# An antibody Fv against a YdaS family helix-turn-helix protein

The starting design is an antibody Fv whose heavy chain (HC) and light chain (LC) sit across an arginine-rich face of a YdaS family helix-turn-helix protein from Parasutterella. All structures and binding outcomes here come from computation rather than experiment.

Target sequence: MNLKDYCSFLKEAGVADPRRYLATELGLSKATINSYICGRRLISPENCLTLVNLSRGHLSCEELRPDIPWKFAQLDRSNAETGRLKKEIKQYLSCPGAEALTA

Starting design: VH: EVKLEESGGGLVQPGGSMKLSCAASGFDFDYSAMDWVRQSPEKGLEWVAEIDTEDDGAATNYAESVKGRFTISRDDSRSVVYLQMNNLKPEDTGIYYCTGQDMEYWGQGTTLTVSS VL: DIVLTQSPASLAVSLGQRATISCRASESILKDWAYQLNWFQQKAGQPPKFLIYAASRRLSGVPARFSGSGSGTDFSLIIHPVEEDDTAVYFCQQSFQKPYTFGGGTKLEIK

Here is the predicted structure of the unmutated complex.
């Protein structure tokens, strides 16, 4: 399920404005949520983790960002661990052939 | 269905002023940051200014070359973005485009010519 | 400011062949696990049209003959097979940090 599909799920479940709901719950701007839904701004790893928790598993990090090798994220998903994970993944993407994982 | 329509361009002398308008429809304007981008033969495509949504405090950002001279603003009730341009210089000459939704949507542009 | 250097400034490619347009960033543009490099097409008398974001992701409605690649600071737009309708100027653009900047453009002509 992608974020757009999750917004449709929320609307069917009685949420009048899913984008405003997500913006409020994540502490993000409405513009940021809209950019995530339209696909022009990729969802940050931190916001992926928050969305998985908020959706109680209806969303998964692997579906939100299939280009990220989430298997390296077996560590605690706290904000402190998210910072370390970003550093590890950035180092991974600097290796030859890493582009194949983002296609 | 998405439409961005710029207006207000024309010929102006150096040191003069001009106000551009951009009427938007067909997308969620109040969920979109809006930008002005200009194009000239000499400098190519050049980002000019951005204004965030009202929920982001309508925060503005400017290219260094226009800071202090240009003011971007928006009226969400009318779905319009403005660019007030003061103390115009010959190097400000170009086609000015209004853009929305992370530069996915572009208007046709309005031409500004700054010449004595 | 991040400088984007495009090459070549112009190229002519036979119908059905491959066109490769290069863009080099003056510094890293990696953010949120993706390169913040976009490609635009501009036909004469028209505004730019958004083709590719995040170095390699096509917008809806963009033909599959357009592809993007790259890593680090070196990026390419590949058009294969080239069609008559592809005559345009192509620009790369970075959305990593303000001021957002564009490459100088590459003019593609079909022989």
């Amino acid at each position: 399920m992608n974020l757009k599909d999750y917004c449709s799920f929320l609307k069917e479940a009685g949420v009048a404005d899913p984008r405003r709901y997500l913006a409020t719950e994540l502490g993000l701007s409405k513009a940021t949520i809209n950019s995530y839904i339209c696909g022009r701004r990729l969802i940050s790893p931190e916001n992926c983790l928050t969305l998985v928790n908020l959706s109680r598993g209806h969303l998964s990090c692997e579906e939100l960002r299939p280009d990220i090798p989430w298997k390296f994220a077996q560590l605690d998903r706290s904000n402190a661990e998210t910072g370390r994970l970003k550093k590890e993944i950035k180092q991974y993407l600097s290796c030859p052939g890493a582009e194949a994982l983002t296609a | 269905e998405v439409k961005l329509e710029e207006s207000g361009g024309g010929l102006v002398q150096p040191g003069g002023s001009m106000k551009l308008s951009c009427a938007a429809s067909g997308f969620d304007f109040d969920y979109s940051a809006m930008d002005w981008v200009r194009q000239s033969p000499e400098k190519g495509l050049e980002w000019v200014a951005e204004i965030d949504t009202e929920d982001d405090g309508a925060a503005t950002n400017y290219a260094e070359s226009v800071k202090g001279r240009f003011t971007i603003s928006r009226d969400d009730s009318r779905s319009v973005v403005y660019l007030q341009m003061n103390n115009l210089k010959p190097e400000d000459t170009g086609i000015y485009y209004c853009t929305g939704q992370d530069m996915e949507y572009w208007g046709q542009g309005t031409t500004l010519t700054v010449s004595s | 400011d991040i400088v984007l250097t495009q090459s070549p400034a112009s190229l002519a490619v036979s119908l059905g062949q491959r066109a490769t347009i290069s863009c080099r960033a003056s510094e890293s543009i990696l953010k949120d696990w993706a390169y913040q490099l976009n490609w635009f097409q501009q036909k004469a008398g028209q505004p730019p049209k958004f083709l590719i974001y995040a170095a390699s992701r096509r917008l809806s409605g963009v033909p599959a003959r357009f592809s993007g690649s790259g890593s680090g600071t070196d990026f390419s737009l590949i058009i294969h097979p080239v069609e008559e309708d592809d005559t345009a100027v192509y620009f790369c653009q970075q959305s990593f940090q303000k001021p957002y900047t564009f490459g100088g453009g590459t003019k593609l002509e079909i022989k």

Numbering is sequential along each chain, and residues without an HC or LC label belong to the target. CDR-H1 and CDR-H2 meet Arg19 and the stretch from Ser29 to Asn34, while CDR-H3 forms salt bridges with Arg40 and Arg41. The light chain covers Arg40 as well, and LC Trp33 rests on a hydrophobic patch that includes Ile68, Pro69, Ile89 and Leu93. Each step modifies the baseline, the best design so far, and is compared with it.

## Around Lys30 and Arg40

Step 1 changes HC Tyr31 to Pro in CDR-H1. The predicted affinity comes out behind the baseline. Proline still lies against Arg19, Lys30 and Asn34, but has no hydroxyl to hydrogen bond with Asp17. The salt bridge from HC Asp102 to Arg41 also disappears, so the cost may extend beyond the substituted site.

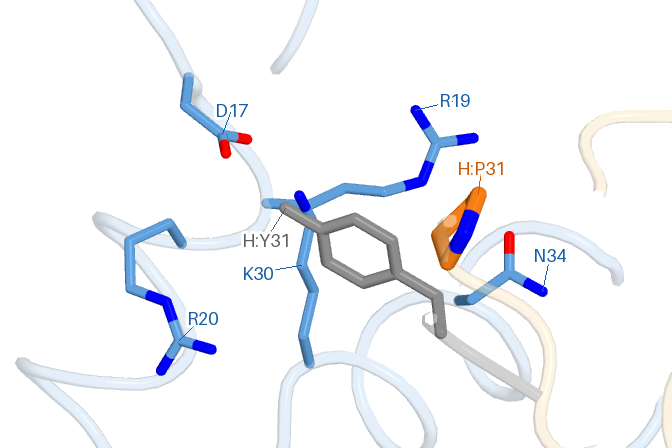
HC Tyr31 to Pro near Asp17, Arg19, Lys30 and Asn34, with the old side chain gray, the new one orange and target residues blue. Each close-up shows one of several predicted models, with close polar atoms joined by dashes; the text follows the consensus of the predictions, so the two can differ.

Step 2 combines HC Asp55 to Tyr in CDR-H2 with HC Glu104 to Trp in CDR-H3. The predicted effect on binding is strongly negative. The rings lie against Lys30 and Arg40, respectively, but the salt bridges to both are gone. Aromatic contact seems a poor exchange for charge pairing, although neither substitution can be blamed individually.

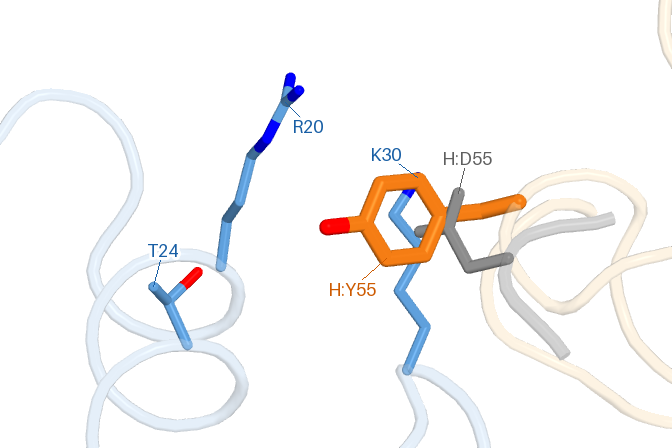
HC Asp55 to Tyr, with Arg20, Thr24 and Lys30.

Step 3 changes LC Asp32 to Ser in CDR-L1. Modelled affinity falls sharply. Aspartate rests on Ser44 and hydrogen bonds through its backbone to Arg65, whereas the variant yields no reliable binding arrangement. Serine could make the same backbone bond, so the old contacts do not readily explain the loss.

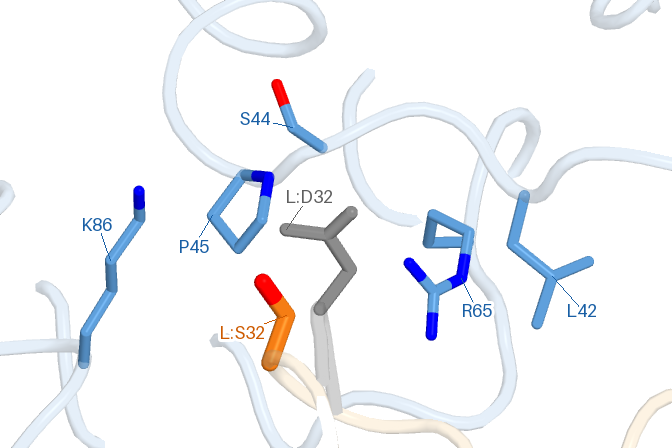
LC Asp32 to Ser, laid onto the earlier pose near Ser44, Pro45 and Arg65.

Step 4 pairs HC Thr53 to Ser in CDR-H2 with LC Tyr53 to His in the framework. The predicted affinity comes out ahead, and both substitutions enter the baseline. Serine lightly touches Ser29, Lys30 and Ala31, where threonine grazed only Ala31. Histidine stays against Arg40 but gives up tyrosine's hydrogen bond to the Gly39 backbone. Nearby, HC Asp52 gains a hydrogen bond to Ser29. The smaller side chains may allow closer seating, but their contributions cannot be separated.

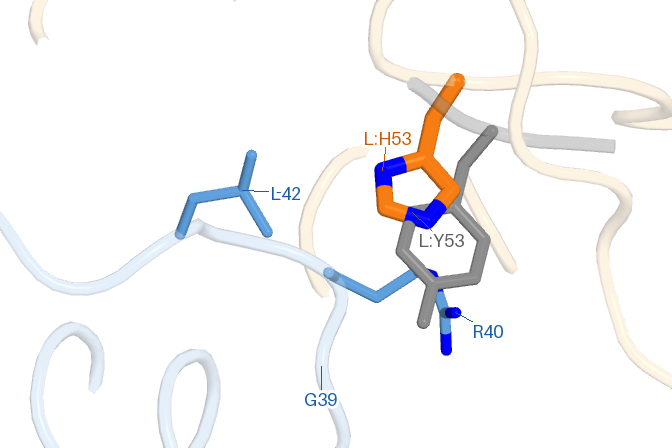
LC Tyr53 to His, with Gly39, Arg40 and Leu42.

## The contacts at Asn34

Step 5 changes HC Tyr31 to Ser. The computed effect on binding is strongly negative. The baseline tyrosine bonds to Asp17, lies across Arg19, Lys30 and Asn34, and makes a backbone hydrogen bond to Asn34. With serine, the complex cannot be placed with confidence. A hydroxyl apparently needs the ring's reach and surface to be useful here.

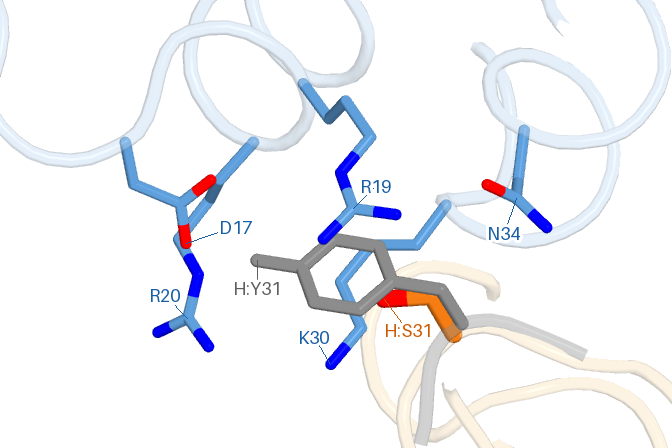
HC Tyr31 to Ser, laid onto the earlier pose near Asp17, Arg19, Lys30 and Asn34.

Step 6 combines HC Tyr31 to Asp with HC Gln101 to Arg in CDR-H3. Predicted affinity decreases greatly, and again no dependable pose emerges. Along with the tyrosine, the variant removes a glutamine that bonds to Asn34 and touches Cys38. Arginine may be unwelcome on this positive surface, but losing the ring could be enough by itself.

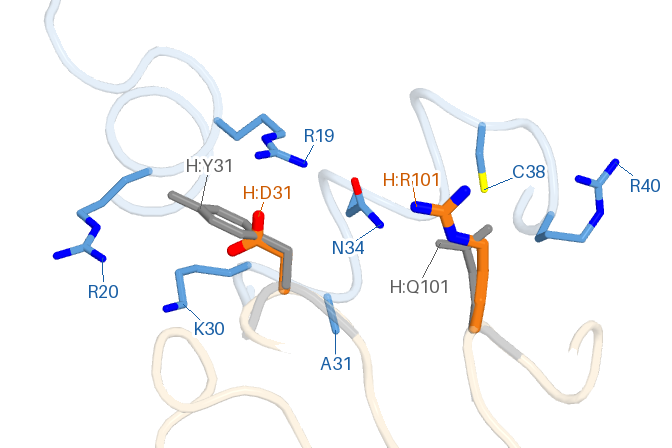
HC Tyr31 to Asp and HC Gln101 to Arg, laid onto the earlier pose near Arg19, Lys30, Asn34, Cys38 and Arg40.

## From Ser29 to Arg41

Step 7 changes HC Glu54 to Asp in CDR-H2. The modelled affinity comes out ahead, and the substitution is carried forward. Glutamate only brushes Lys30, while aspartate settles against Ser29. Since the charge is unchanged, the gain plausibly comes from the fit of a side chain one methylene shorter.

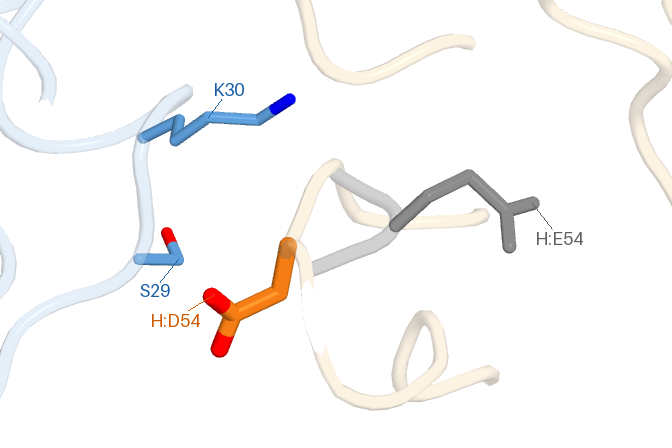
HC Glu54 to Asp beside Ser29 and Lys30, with the old binder laid onto the new pose.

Step 8 changes HC Asp55 to Gln. The predicted effect on binding is neutral, so aspartate stays. Its salt bridges to Arg20 and Lys30 give way to glancing contacts with those residues, Ala23 and Thr24. These charge pairs seem dispensable, perhaps because solvent competes for them.

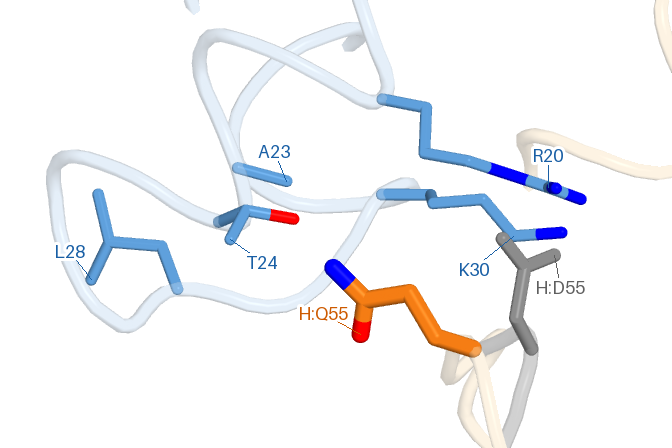
HC Asp55 to Gln, with Arg20, Ala23, Thr24 and Lys30.

Step 9 changes LC His53 to Val. Predicted affinity decreases relative to the baseline. Histidine by now both lies against Arg40 and hydrogen bonds to it, whereas valine scarcely reaches Gly39 or Arg40. LC Arg57 also loses its salt bridge to Asp67. The site appears to suit a ring with a polar group, which histidine and tyrosine both supply.

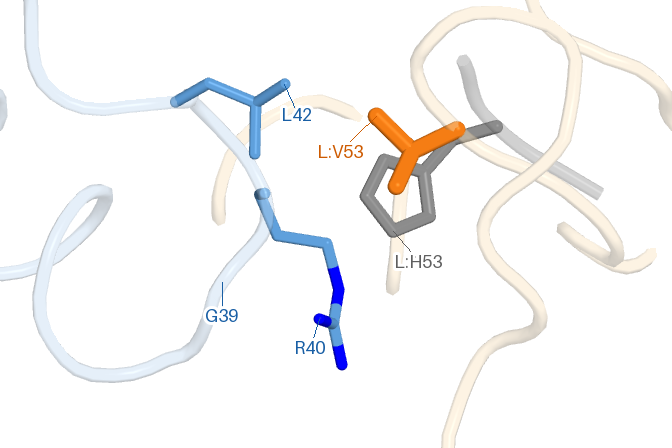
LC His53 to Val, with Gly39, Arg40 and Leu42.

Step 10 changes HC Ala33 to Tyr in CDR-H1. The computed affinity comes out ahead, making this the new baseline. Alanine hardly contacts Ala31 and Arg41. Tyrosine fits against both and against Thr32, and hydrogen bonds to Thr32 and Arg41. HC Glu50 gains a salt bridge to Arg41, while HC Asp55 loses its bridge to Arg20. The ring probably fills unused space while satisfying the polar groups around it.

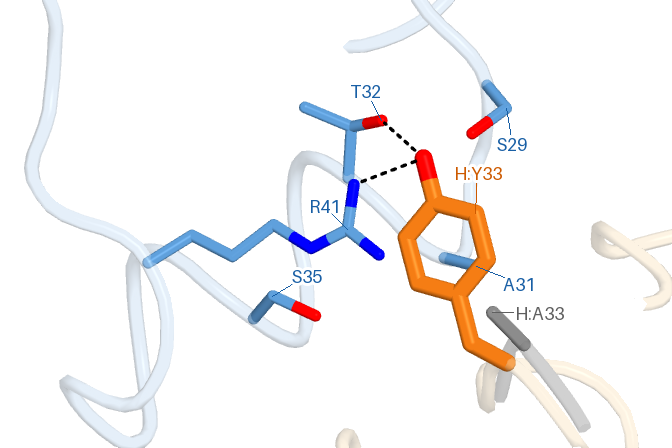
HC Ala33 to Tyr, with Ala31, Thr32, Ser35 and Arg41.

## Contacts at Ser44, Arg19 and Arg41

Step 11 changes LC Asp32 to Asn. The modelled effect on binding is neutral, and the baseline is unchanged. Asparagine keeps the Ser44 contact and the backbone bond to Arg65, losing only the contact with Pro45. Set beside the serine result, this suggests that aspartate's size and shape matter more than its charge.

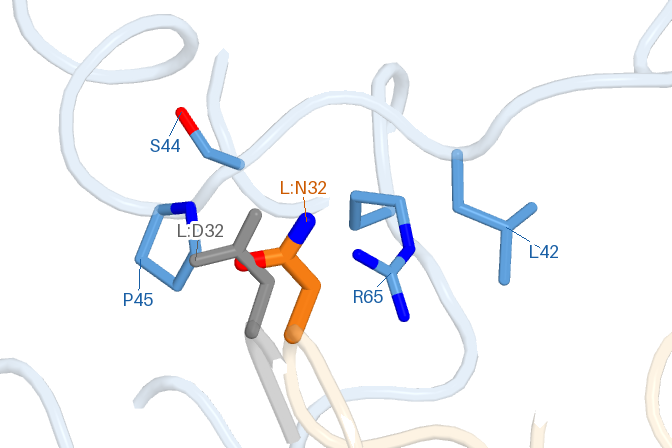
LC Asp32 to Asn, with Ser44, Pro45 and Arg65.

Step 12 changes HC Asp28 to Glu in CDR-H1. Predicted affinity matches the baseline, which keeps aspartate. Either acid forms the salt bridge with Arg19, whose long, flexible side chain can presumably accommodate the difference in reach.

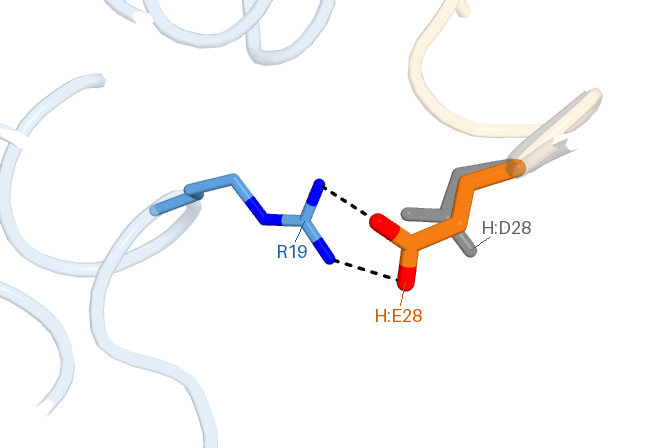
HC Asp28 to Glu, with Arg19.

Step 13 changes LC Tyr100 to Leu in CDR-L3. The predicted affinity comes out even, and tyrosine is retained. It only skims Arg41, and leucine makes no persistent target contact, so there seems to be little to lose here.

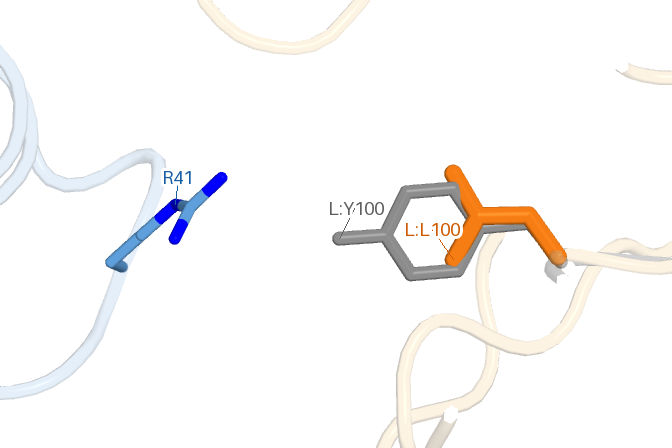
LC Tyr100 to Leu, with Arg41.

## The helix at Lys30 and the loop at Leu42

Step 14 changes HC Ser53 to Tyr. The predicted effect on binding is strongly negative. Serine nestles against Lys30 and Ala31 and hydrogen bonds to their backbone. Tyrosine leaves only backbone-to-backbone bonds and loses the close fit against Ala31. HC Asp55 gains salt bridges to Arg20 and Lys30 but loses its bond to the Lys30 backbone. The ring is probably too bulky for so close an approach to the helix.

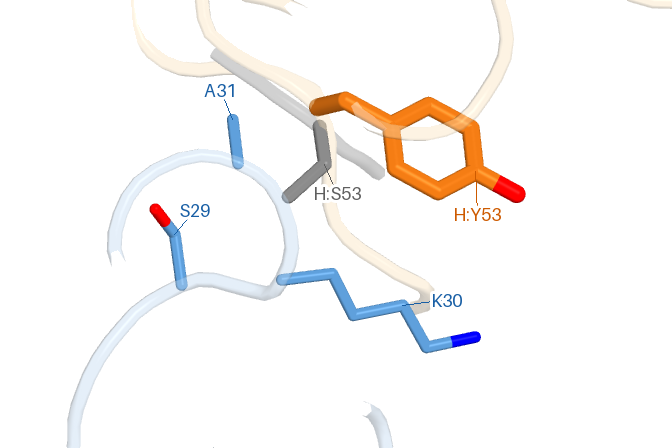
HC Ser53 to Tyr, with Ser29, Lys30 and Ala31.

Step 15 changes LC Arg57 to Tyr in CDR-L2. Modelled affinity is about equal to the baseline, so arginine remains. A contact with Leu42 is exchanged for a faint one with Asp67. The arginine already lacks its earlier salt bridge, which may explain the tolerance.

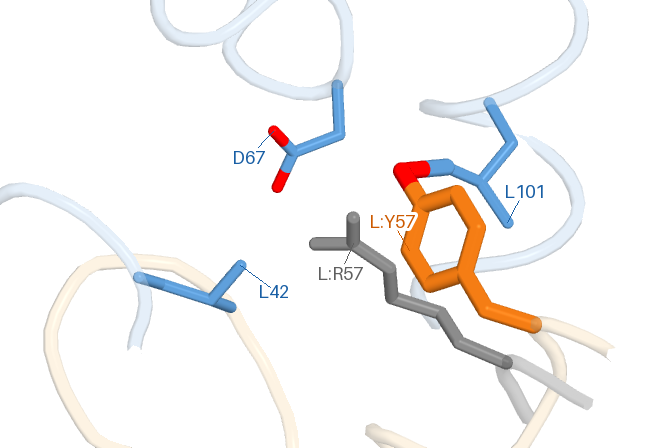
LC Arg57 to Tyr, with Leu42, Asp67 and Leu101.

Step 16 combines HC Asp52 to Gly in CDR-H2 with LC Asp32 to Tyr. The predicted affinity comes out far behind, with no trustworthy pose. Glycine removes the side chain that bonds to Ser29, and tyrosine may crowd the site at Ser44, Pro45 and Arg65. Either could be responsible.

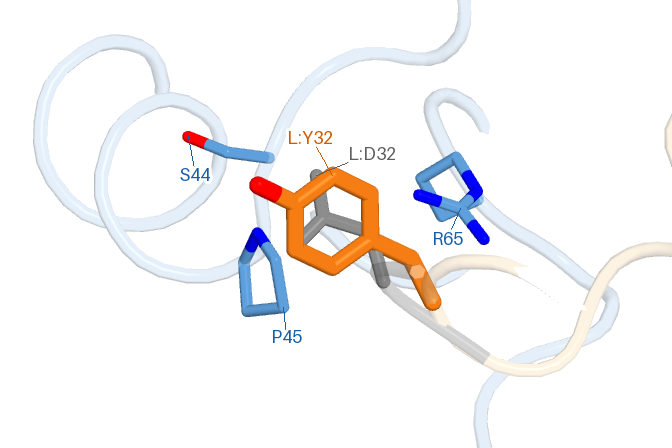
LC Asp32 to Tyr, with Ser44, Pro45 and Arg65.

Step 17 combines HC Tyr31 to Ser with HC Ser53 to Met. The computed effect on binding is strongly negative. The new serine holds only Asn34, abandoning Asp17, Arg19 and Lys30. Methionine has no hydroxyl and keeps only backbone-to-backbone bonds with Lys30 and Ala31. Since HC Tyr31 to Ser was very costly alone in an earlier baseline, methionine's share is uncertain.

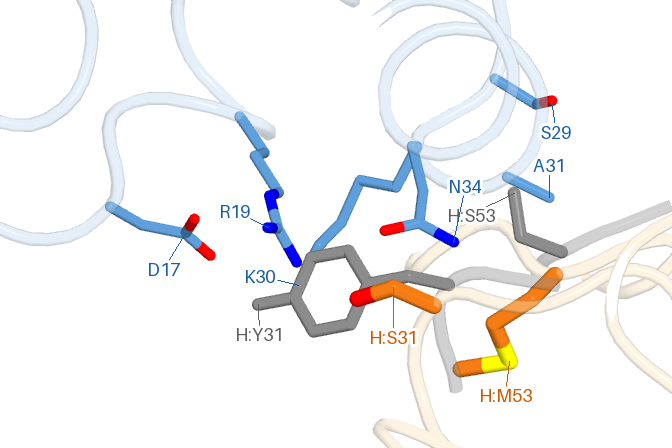
HC Tyr31 to Ser and HC Ser53 to Met, with Asp17, Arg19, Lys30, Ala31 and Asn34.

Step 18 changes HC Tyr31 to Glu. Predicted affinity decreases relative to the baseline. Glutamate forms salt bridges with Arg19 and Lys30 and keeps the Asn34 contacts, but places a negative charge beside Asp17, to which tyrosine hydrogen bonds. As with the other replacements here, nothing seems to make up for the ring and its hydroxyl.

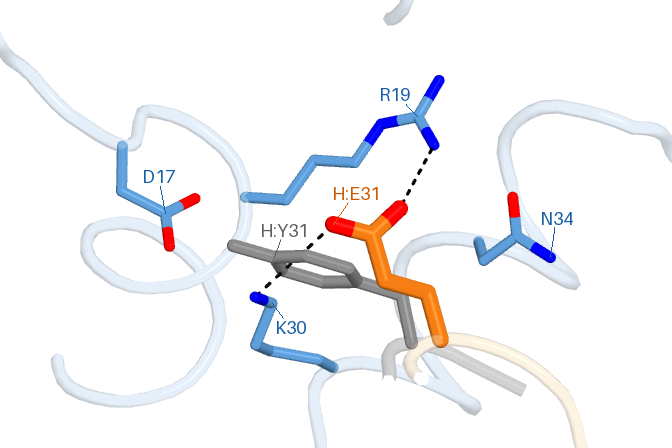
HC Tyr31 to Glu, with Asp17, Arg19, Lys30 and Asn34.

## The whole interface

The best design is the baseline from step 10, carrying HC Ala33 to Tyr, HC Thr53 to Ser, HC Glu54 to Asp and LC Tyr53 to His. It is predicted to bind far better than the start, with a confidently modelled interface.

Final design: VH: EVKLEESGGGLVQPGGSMKLSCAASGFDFDYSYMDWVRQSPEKGLEWVAEIDSDDDGAATNYAESVKGRFTISRDDSRSVVYLQMNNLKPEDTGIYYCTGQDMEYWGQGTTLTVSS VL: DIVLTQSPASLAVSLGQRATISCRASESILKDWAYQLNWFQQKAGQPPKFLIHAASRRLSGVPARFSGSGSGTDFSLIIHPVEEDDTAVYFCQQSFQKPYTFGGGTKLEIK

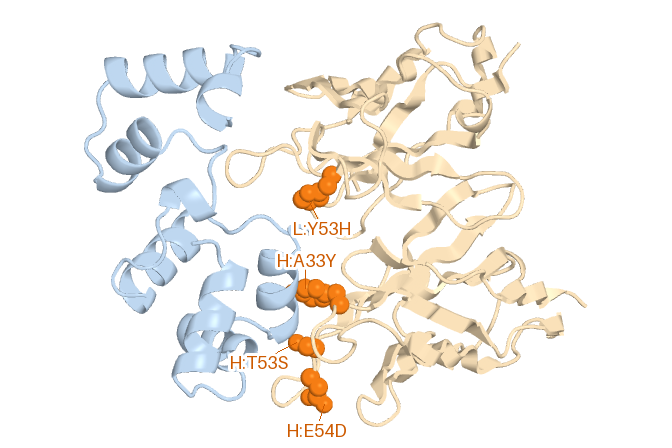
The final complex, with the target pale blue, the binder pale orange and side chains that differ from the start as orange spheres.

The predictions favor two tyrosines on the helix running from Lys30 to Asn34: HC Tyr31, reaching to Asp17, and HC Tyr33, reaching to Arg41. Beside them they favor short polar residues, serine at HC 53 and aspartate at HC 54. On the light chain, they favor a polar ring at LC 53 against Arg40, and aspartate or asparagine at LC 32. HC Glu50, HC Asp102 and HC Glu104 pair with Arg40 and Arg41, and LC Trp33 covers the hydrophobic patch, though none is tested alone. HC 28, HC 55, LC 57 and LC 100 each tolerate an alternative.

The models argue against removing the ring at HC 31, adding bulk at HC 53, or shrinking LC 32 to serine or LC 53 to valine. Despite this surface's positive charge, extra salt bridges are not predicted to compensate for lost shape fit and hydrogen bonds.